The target is a polymerase beta nucleotidyltransferase domain-containing protein from the Terrabacteria group.

Target sequence: MAVERTQLDDLVGKAVRLLRERIRVDAVFLFGSQVTGETHEHSDLDIAIFSREADQLGLIGRMKLGARLQQACGDIIEPHFFPAWALEDPPRGSLAEHVIKTGRRMA

Starting minibinder sequence: QLTEEEREARRIFKNFRILIKQLEYNIYSGVGPEYIKEIIRILKEIFKELDYESEEVSKFRKEFEKILKKLQ

The two are predicted to dock like this:
């Protein structure tokens, strides 16, 4: 079920505040089914986080931060972490490029 | 109604699926020997943190075994 726009803004805002307590946040995009409108029951909320500190987290760090976001902000959140350079020069055909082309910037 | 332990397992599993989806999407740069080592390390850490048995943990283990087989 799609989240109301006001509730979505509040939820993403809370997520960004929590993220900024741990890493630099260069951009946040909403993408996927919530943006395209192709939702099925209990569709997830895909957010893309571009951060100059994403590589420093490593895979374990990204998983732990993602779980913390979900614990605080809701289990429907699906965080996807990208390096900040992908904002300026996303690899052709990459998920980062797809997010930038089709997503909605929230921060 | 899910217990807190079951909710934690679902969150960890969901974030692992997110990592795999990203690797599959970017497969050329993300599916090297170093990424496979990291996934195995993550799996070991996850099972160490899920030191309890439940239906969700069992489902999680089966999904991981399938993913590891695909990455070989």
């Amino acid at each position: 079920m799609a989240v109301e726009r006001t509730q979505l803004d509040d939820l993403v805002g809370k997520a960004v505040r929590l993220l900024r307590e741990r890493i630099r946040v260069d951009a946040v995009f909403l993408f996927g089914s919530q943006v395209t409108g192709e939702t099925h029951e209990h569709s997830d909320l895909d957010i893309a986080i571009f951060s100059r500190e994403a590589d420093q987290l490593g895979l374990i760090g990204r998983m732990k931060l993602g779980a913390r976001l979900q614990q605080a902000c809701g289990d429907i959140i699906e965080p996807h972490f990208f390096p900040a350079w992908a904002l300026e020069d996303p690899p052709r055909g990459s998920l980062a490029e797809h997010v930038i082309k089709t997503g909605r910037r929230m921060a | 109604q899910l217990t807190e332990e079951e909710r934690e397992a679902r969150r960890i599993f969901k974030n692992f699926r997110i990592l795999i989806k990203q690797l599959e999407y970017n497969i050329y740069s993300g599916v090297g020997p170093e990424y496979i080592k990291e996934i195995i390390r993550i799996l070991k850490e996850i099972f160490k943190e899920l030191d309890y048995e439940s239906e969700e943990v069992s489902k999680f283990r089966k999904e991981f075994e399938k993913i590891l087989k695909k990455l070989q």

All the structures and binding effects that follow are computed predictions, and none is an experimental measurement.

We begin with I18W, in the binder's first helix. The starting design, our working design for now, has no reliable placement on the target, so we cannot say what I18 touches. Predicted binding is reduced. The variant finds no dependable pose either, leaving no contacts to explain the loss.

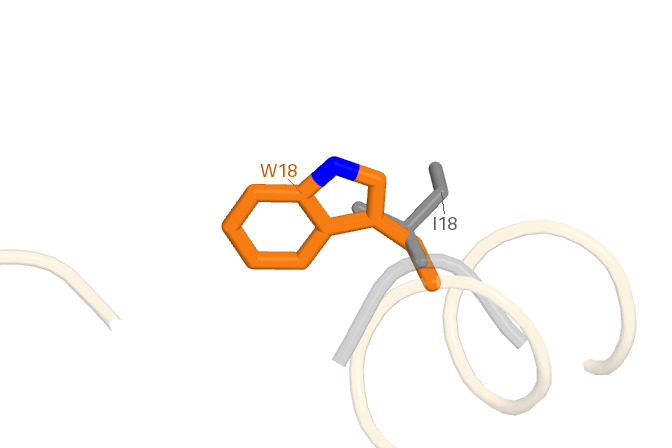
Close-up of I18W with the old binder laid onto the new pose, where old side chains are gray, new ones orange and target residues blue, though none of the target is near enough to draw here. Throughout, dashed lines are the polar contacts of just the one model drawn; a bond that most other predictions lack is treated as absent in the text.

Next, I18V is paired with Q22F, a turn further along the same helix, and neither original residue has a known partner. Here too, predicted binding is reduced. One side chain shrinks and the other becomes aromatic, but the pose stays uncertain and we cannot blame either alone.

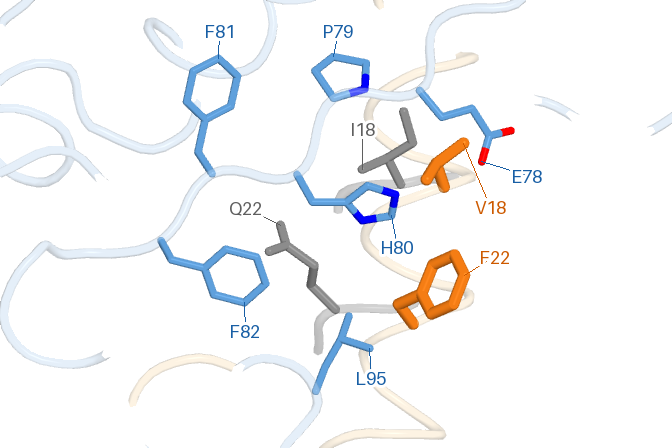
Close-up of I18V and Q22F, with target residues E78, P79, H80, F81, F82 and L95.

Now take Y25W in the first helix and I42V in the second, again with no established contacts to start from. Predicted binding is essentially unchanged, and we keep the starting design. A pose does emerge, however. The binder's W25 hydrogen bonds to the backbone of target G93 and S94 and rests against S94, L95 and H98, while its V42 meets target L59 and I60. These are plausible contacts, but they bring no clear advantage.

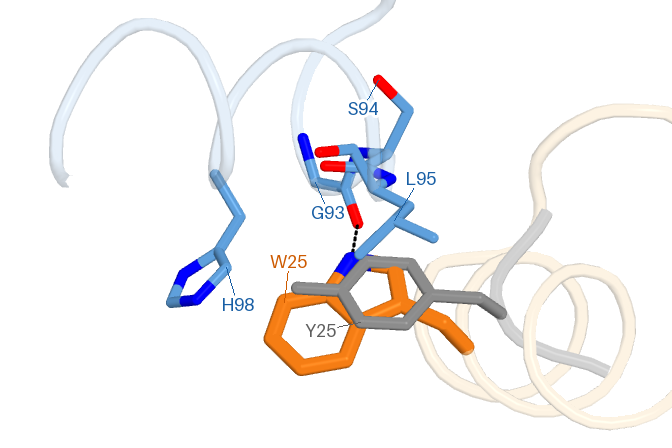
Close-up of Y25W, with target residues G93, S94, L95 and H98.

K14P in the first helix comes with E38Q in the second, replacing charged residues whose partners are undefined. The pair reduces predicted binding, and no trustworthy pose appears. Proline lacks the backbone hydrogen bond donor that a helix relies on, so it may disturb the fold, though E38Q could also contribute.

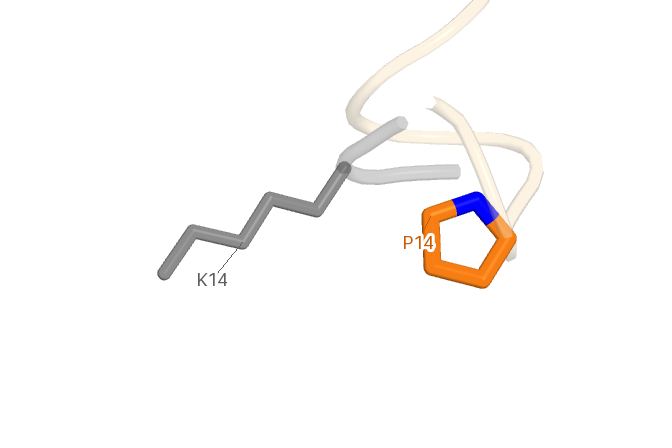
Close-up of K14P with the old binder laid onto the new pose and no target residue in range.

R11Q and K14E change neighboring turns of the first helix, where we still have no contacts to go on. Predicted binding is reduced, with the placement unresolved. The mutations take away positive charge and add negative charge, which would be unhelpful if this stretch faces acidic target residues.

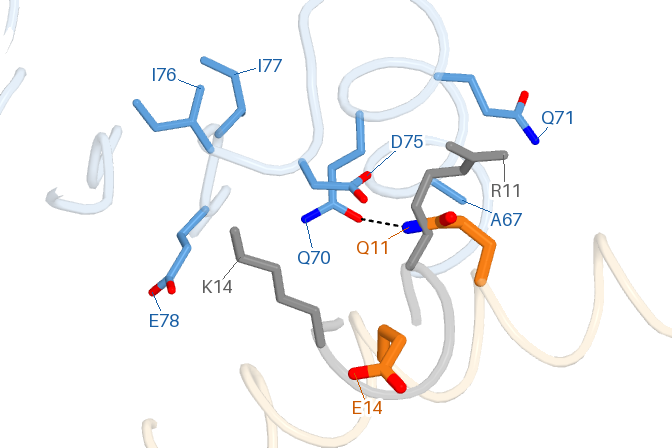
Close-up of R11Q and K14E, with target residues including Q70, Q71, D75 and E78.

Staying in that helix, we try L19I and Q22D, two more residues without assigned partners. Predicted binding is greatly improved, and this becomes the working design. The binder now has a defined pose. Its I19 sits against target L59 and M63, and its D22 hydrogen bonds to target H80 while contacting H80 and L95. Isoleucine plausibly suits the hydrophobic patch, and the short aspartate may put an acceptor at the right distance from the histidine. Since the mutations arrive together, they share the credit.

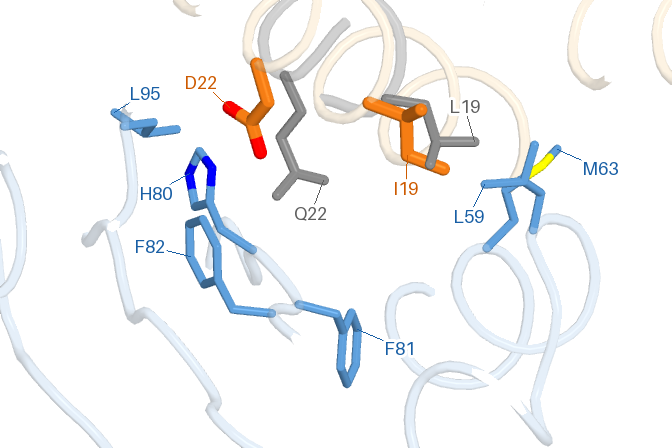
Close-up of L19I and Q22D, with target residues including L59, M63, H80 and L95.

F64I lies in the binder's third helix, where the phenylalanine makes no lasting contact with the target. Predicted binding is unchanged, so the mutation is left behind. The isoleucine also stays out of the interface. Elsewhere, binder Y35 picks up target P91 and binder R11 loses its packing against target Q70, shifts that may offset each other.

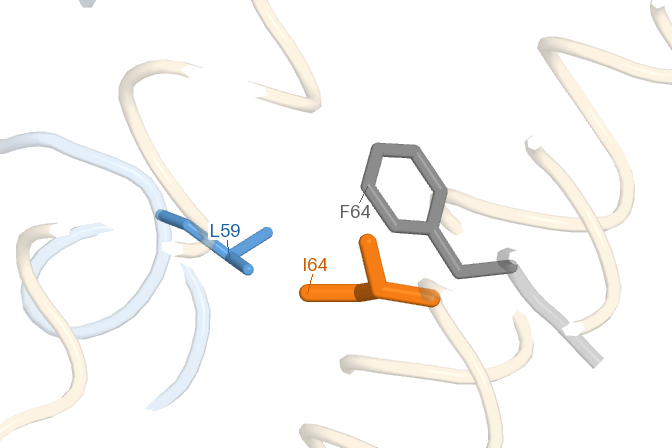
Close-up of F64I with the old binder laid onto the new pose, showing target L59.

With N26V, we replace a first-helix asparagine that hydrogen bonds to the backbone of target L95. The result is reduced predicted binding. Valine has no side-chain group for that bond and keeps no steady contact. The binder also loses the salt bridge from K21 to target E78, the packing of Y25 on target H98, and that of V31 on target S94. The asparagine probably helps hold this whole region in register.

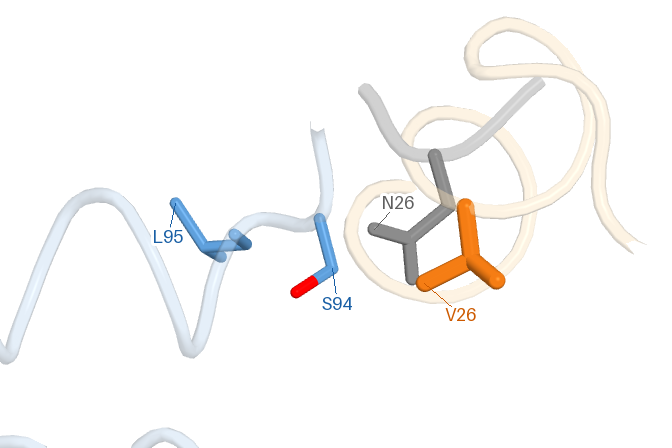
Close-up of N26V, with target residues S94 and L95.

The next variant combines I18K and L50W. In the working design, I18 lies against target E78, P79 and H80, whereas L50, in a binder loop, has no regular partner. Predicted binding is sharply reduced, and the pose becomes unreliable. A lysine near a glutamate may look attractive, but this site probably needs a snug nonpolar shape. That would fit the earlier tryptophan and valine variants, although L50W could be part of this loss.

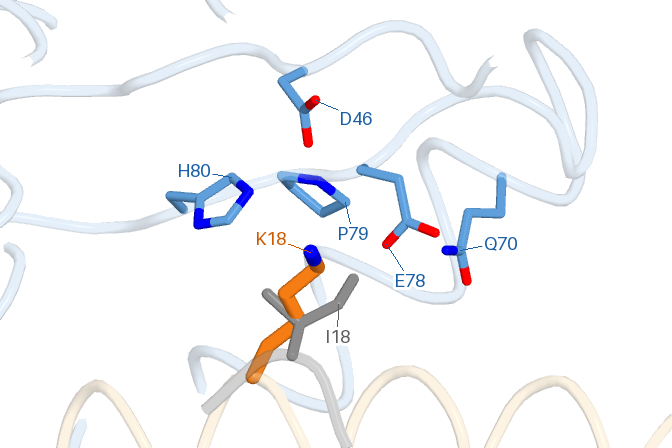
Close-up of I18K, with target residues D46, Q70, E78, P79 and H80.

Consider K21I with E49R. Binder K21, in the first helix, forms a salt bridge with target E78, and binder E49, in the second, only grazes target I60. Predicted binding is reduced for this pair, which has no well-defined pose. Isoleucine cannot replace the charge pairing, a likely cause, but the charge reversal at 49 is not tested separately.

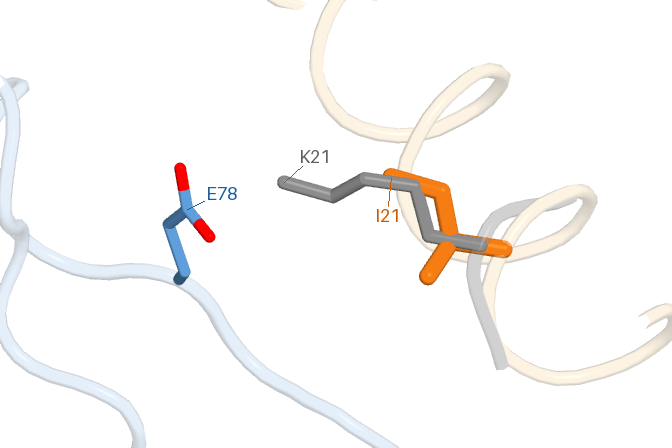
Close-up of K21I, with target residue E78.

I42E changes a second-helix residue that leans on target L59. Predicted binding is strongly improved, and we carry the mutation forward. The glutamate still packs against L59, adds contact with target G58, and hydrogen bonds to the L59 backbone. Binder Y35 also gains contact with target W85 and P91. Target L59 sits at the start of a helix, where backbone NH groups are exposed, so the carboxylate probably caps that helix while the side chain's carbons preserve the packing.

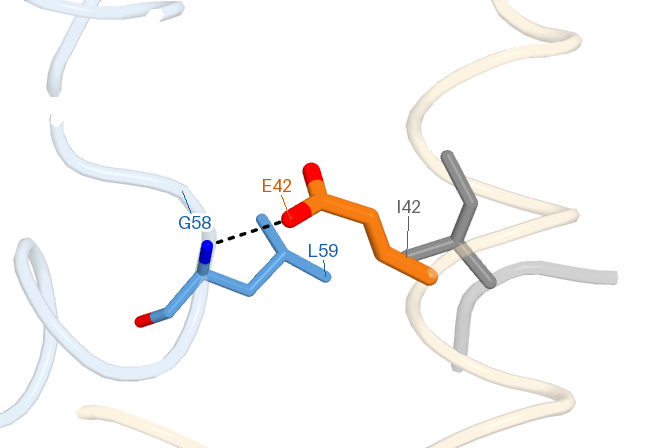
Close-up of I42E, with target residues G58 and L59.

Back in the first helix, we have E8W and S29R. E8 has no consistent partner, while S29 touches target G93 and hydrogen bonds to its backbone. Together they leave predicted binding about unchanged, and neither is kept. The new tryptophan lies against target A67 and R68, and the arginine retains the backbone bond but not the packing. A gain at one end of the helix may be cancelled by a cost at the other.

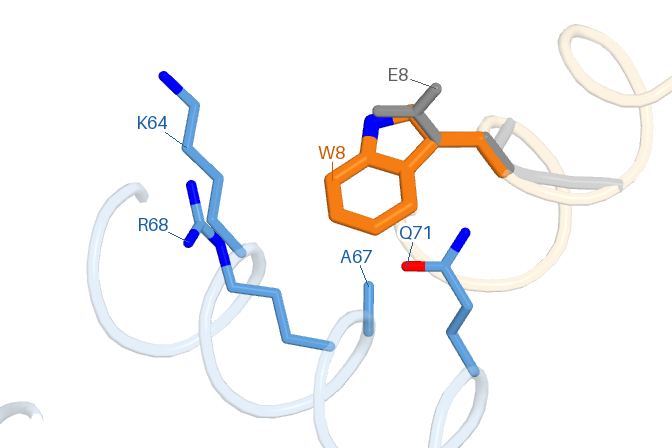
Close-up of E8W, with target residues K64, A67, R68 and Q71.

L43R replaces another second-helix residue that contacts target L59. This time predicted binding is reduced. The arginine makes no stable contact, binder I19 loses target M63, and binder Y35 loses target W85 and P91. A new salt bridge from binder E49 to target K64 does not compensate. Unlike its neighbor at 42, this position seems to need a hydrophobic side chain to keep the helices seated.

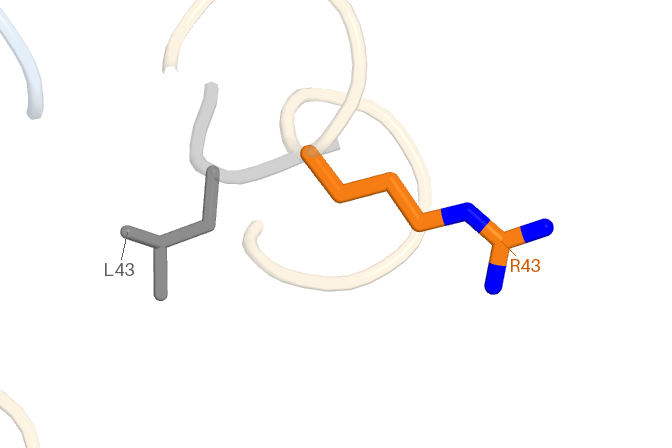
Close-up of L43R with the old binder laid onto the new pose and no target residue near enough to show.

Then come F13L in the first helix and E63M in the third, at positions that do not steadily touch the target. Predicted binding is improved, and both join the working design. Neither new residue engages the target, though binder K14 gains a salt bridge with target D44 and binder S29 loses its packing on target G93. The benefit may come from the binder's own fold, but the contacts do not establish a cause.

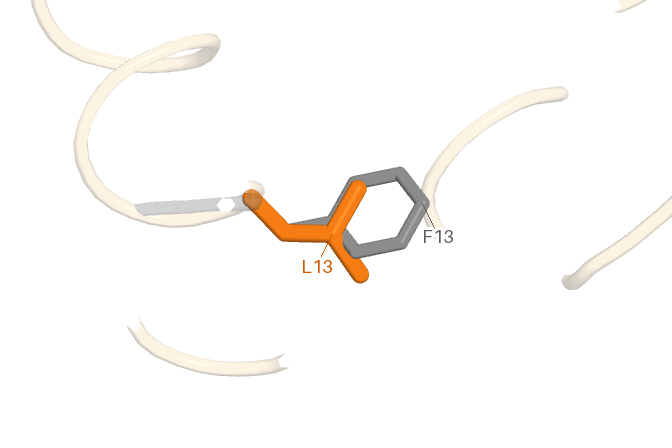
Close-up of F13L, with no target residue close enough to draw.

K14F and Y25L both fall in the first helix. K14 forms salt bridges with target D44 and E78, packs on E78, and hydrogen bonds to the target's D75 backbone. Y25 rests on target S94, L95 and H98. Predicted binding is greatly reduced, and the binder no longer settles into a credible pose. Phenylalanine cannot make lysine's polar contacts, and leucine lacks tyrosine's broad ring, so either or both may be responsible.

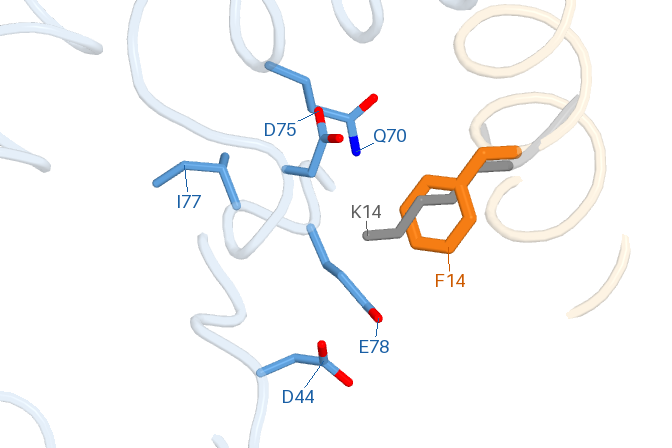
Close-up of K14F, with target residues D44, Q70, D75, I77 and E78.

E8W returns, now with G32N in the loop after the first helix. Neither original residue holds a contact with the target. Predicted binding is improved, and we adopt both. Binder W8 again lies on target A67 and R68, while N32 has no persistent partner. The ring plausibly extends the interface along the target helix. Still, both the companion mutation and the working design differ from the earlier test, so tryptophan's own contribution is not isolated.

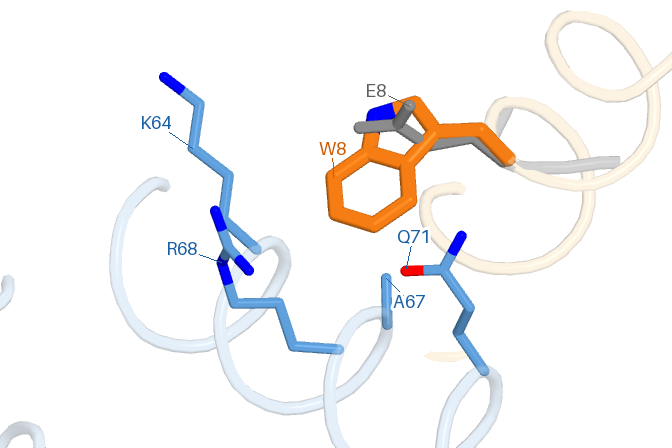
Close-up of E8W, with target residues K64, A67, R68 and Q71.

That variant is the best overall, with a confidently modelled interface and predicted binding greatly improved over the start. It carries E8W, F13L, L19I, Q22D, G32N, I42E and E63M.

Final sequence: QLTEEERWARRILKNFRIIIKDLEYNIYSGVNPEYIKEIIRELKEIFKELDYESEEVSKFRKMFEKILKKLQ

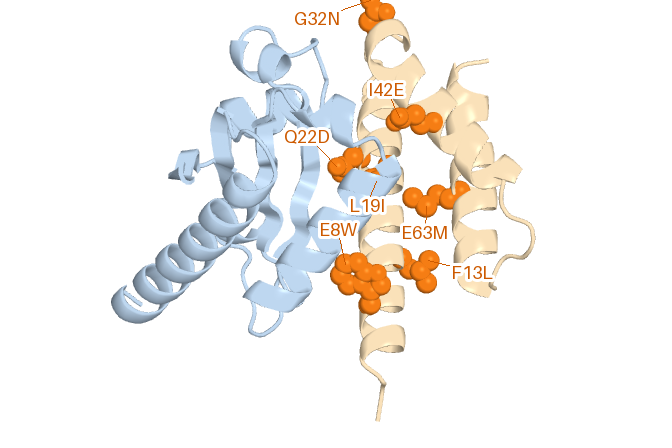
The whole final complex, with the target pale blue, the binder pale orange, and side chains that differ from the start as orange spheres.

So what does this target want? The predictions favor a hydrophobic surface over the target helix bearing L59, I60, M63 and A67, supplied by binder I12, F16, I19, I39, L43 and I46, and extended by W8. They also favor glutamate at binder position 42, beside the start of that helix, although its backbone hydrogen bond is not evident in the final model.

Along the neighboring target strand, the favored arrangement is isoleucine at binder 18 against E78 to H80, and aspartate at 22 bonding to H80. Binder R11 and K14 bring positive charge to target D75 and E78, and binder N15 hydrogen bonds to target Q70. Around the target's P91 to H98 stretch, the models favor aromatic rings at binder 25 and 35, with asparagine at 26 bonding to the L95 backbone.

The predictions argue most directly against arginine at binder 43, valine at 26 and tryptophan at 18. With less certainty, because those mutations came in pairs, they discourage shrinking or charging position 18, removing the positive charge at 11, 14 or 21, and giving up the ring at 25.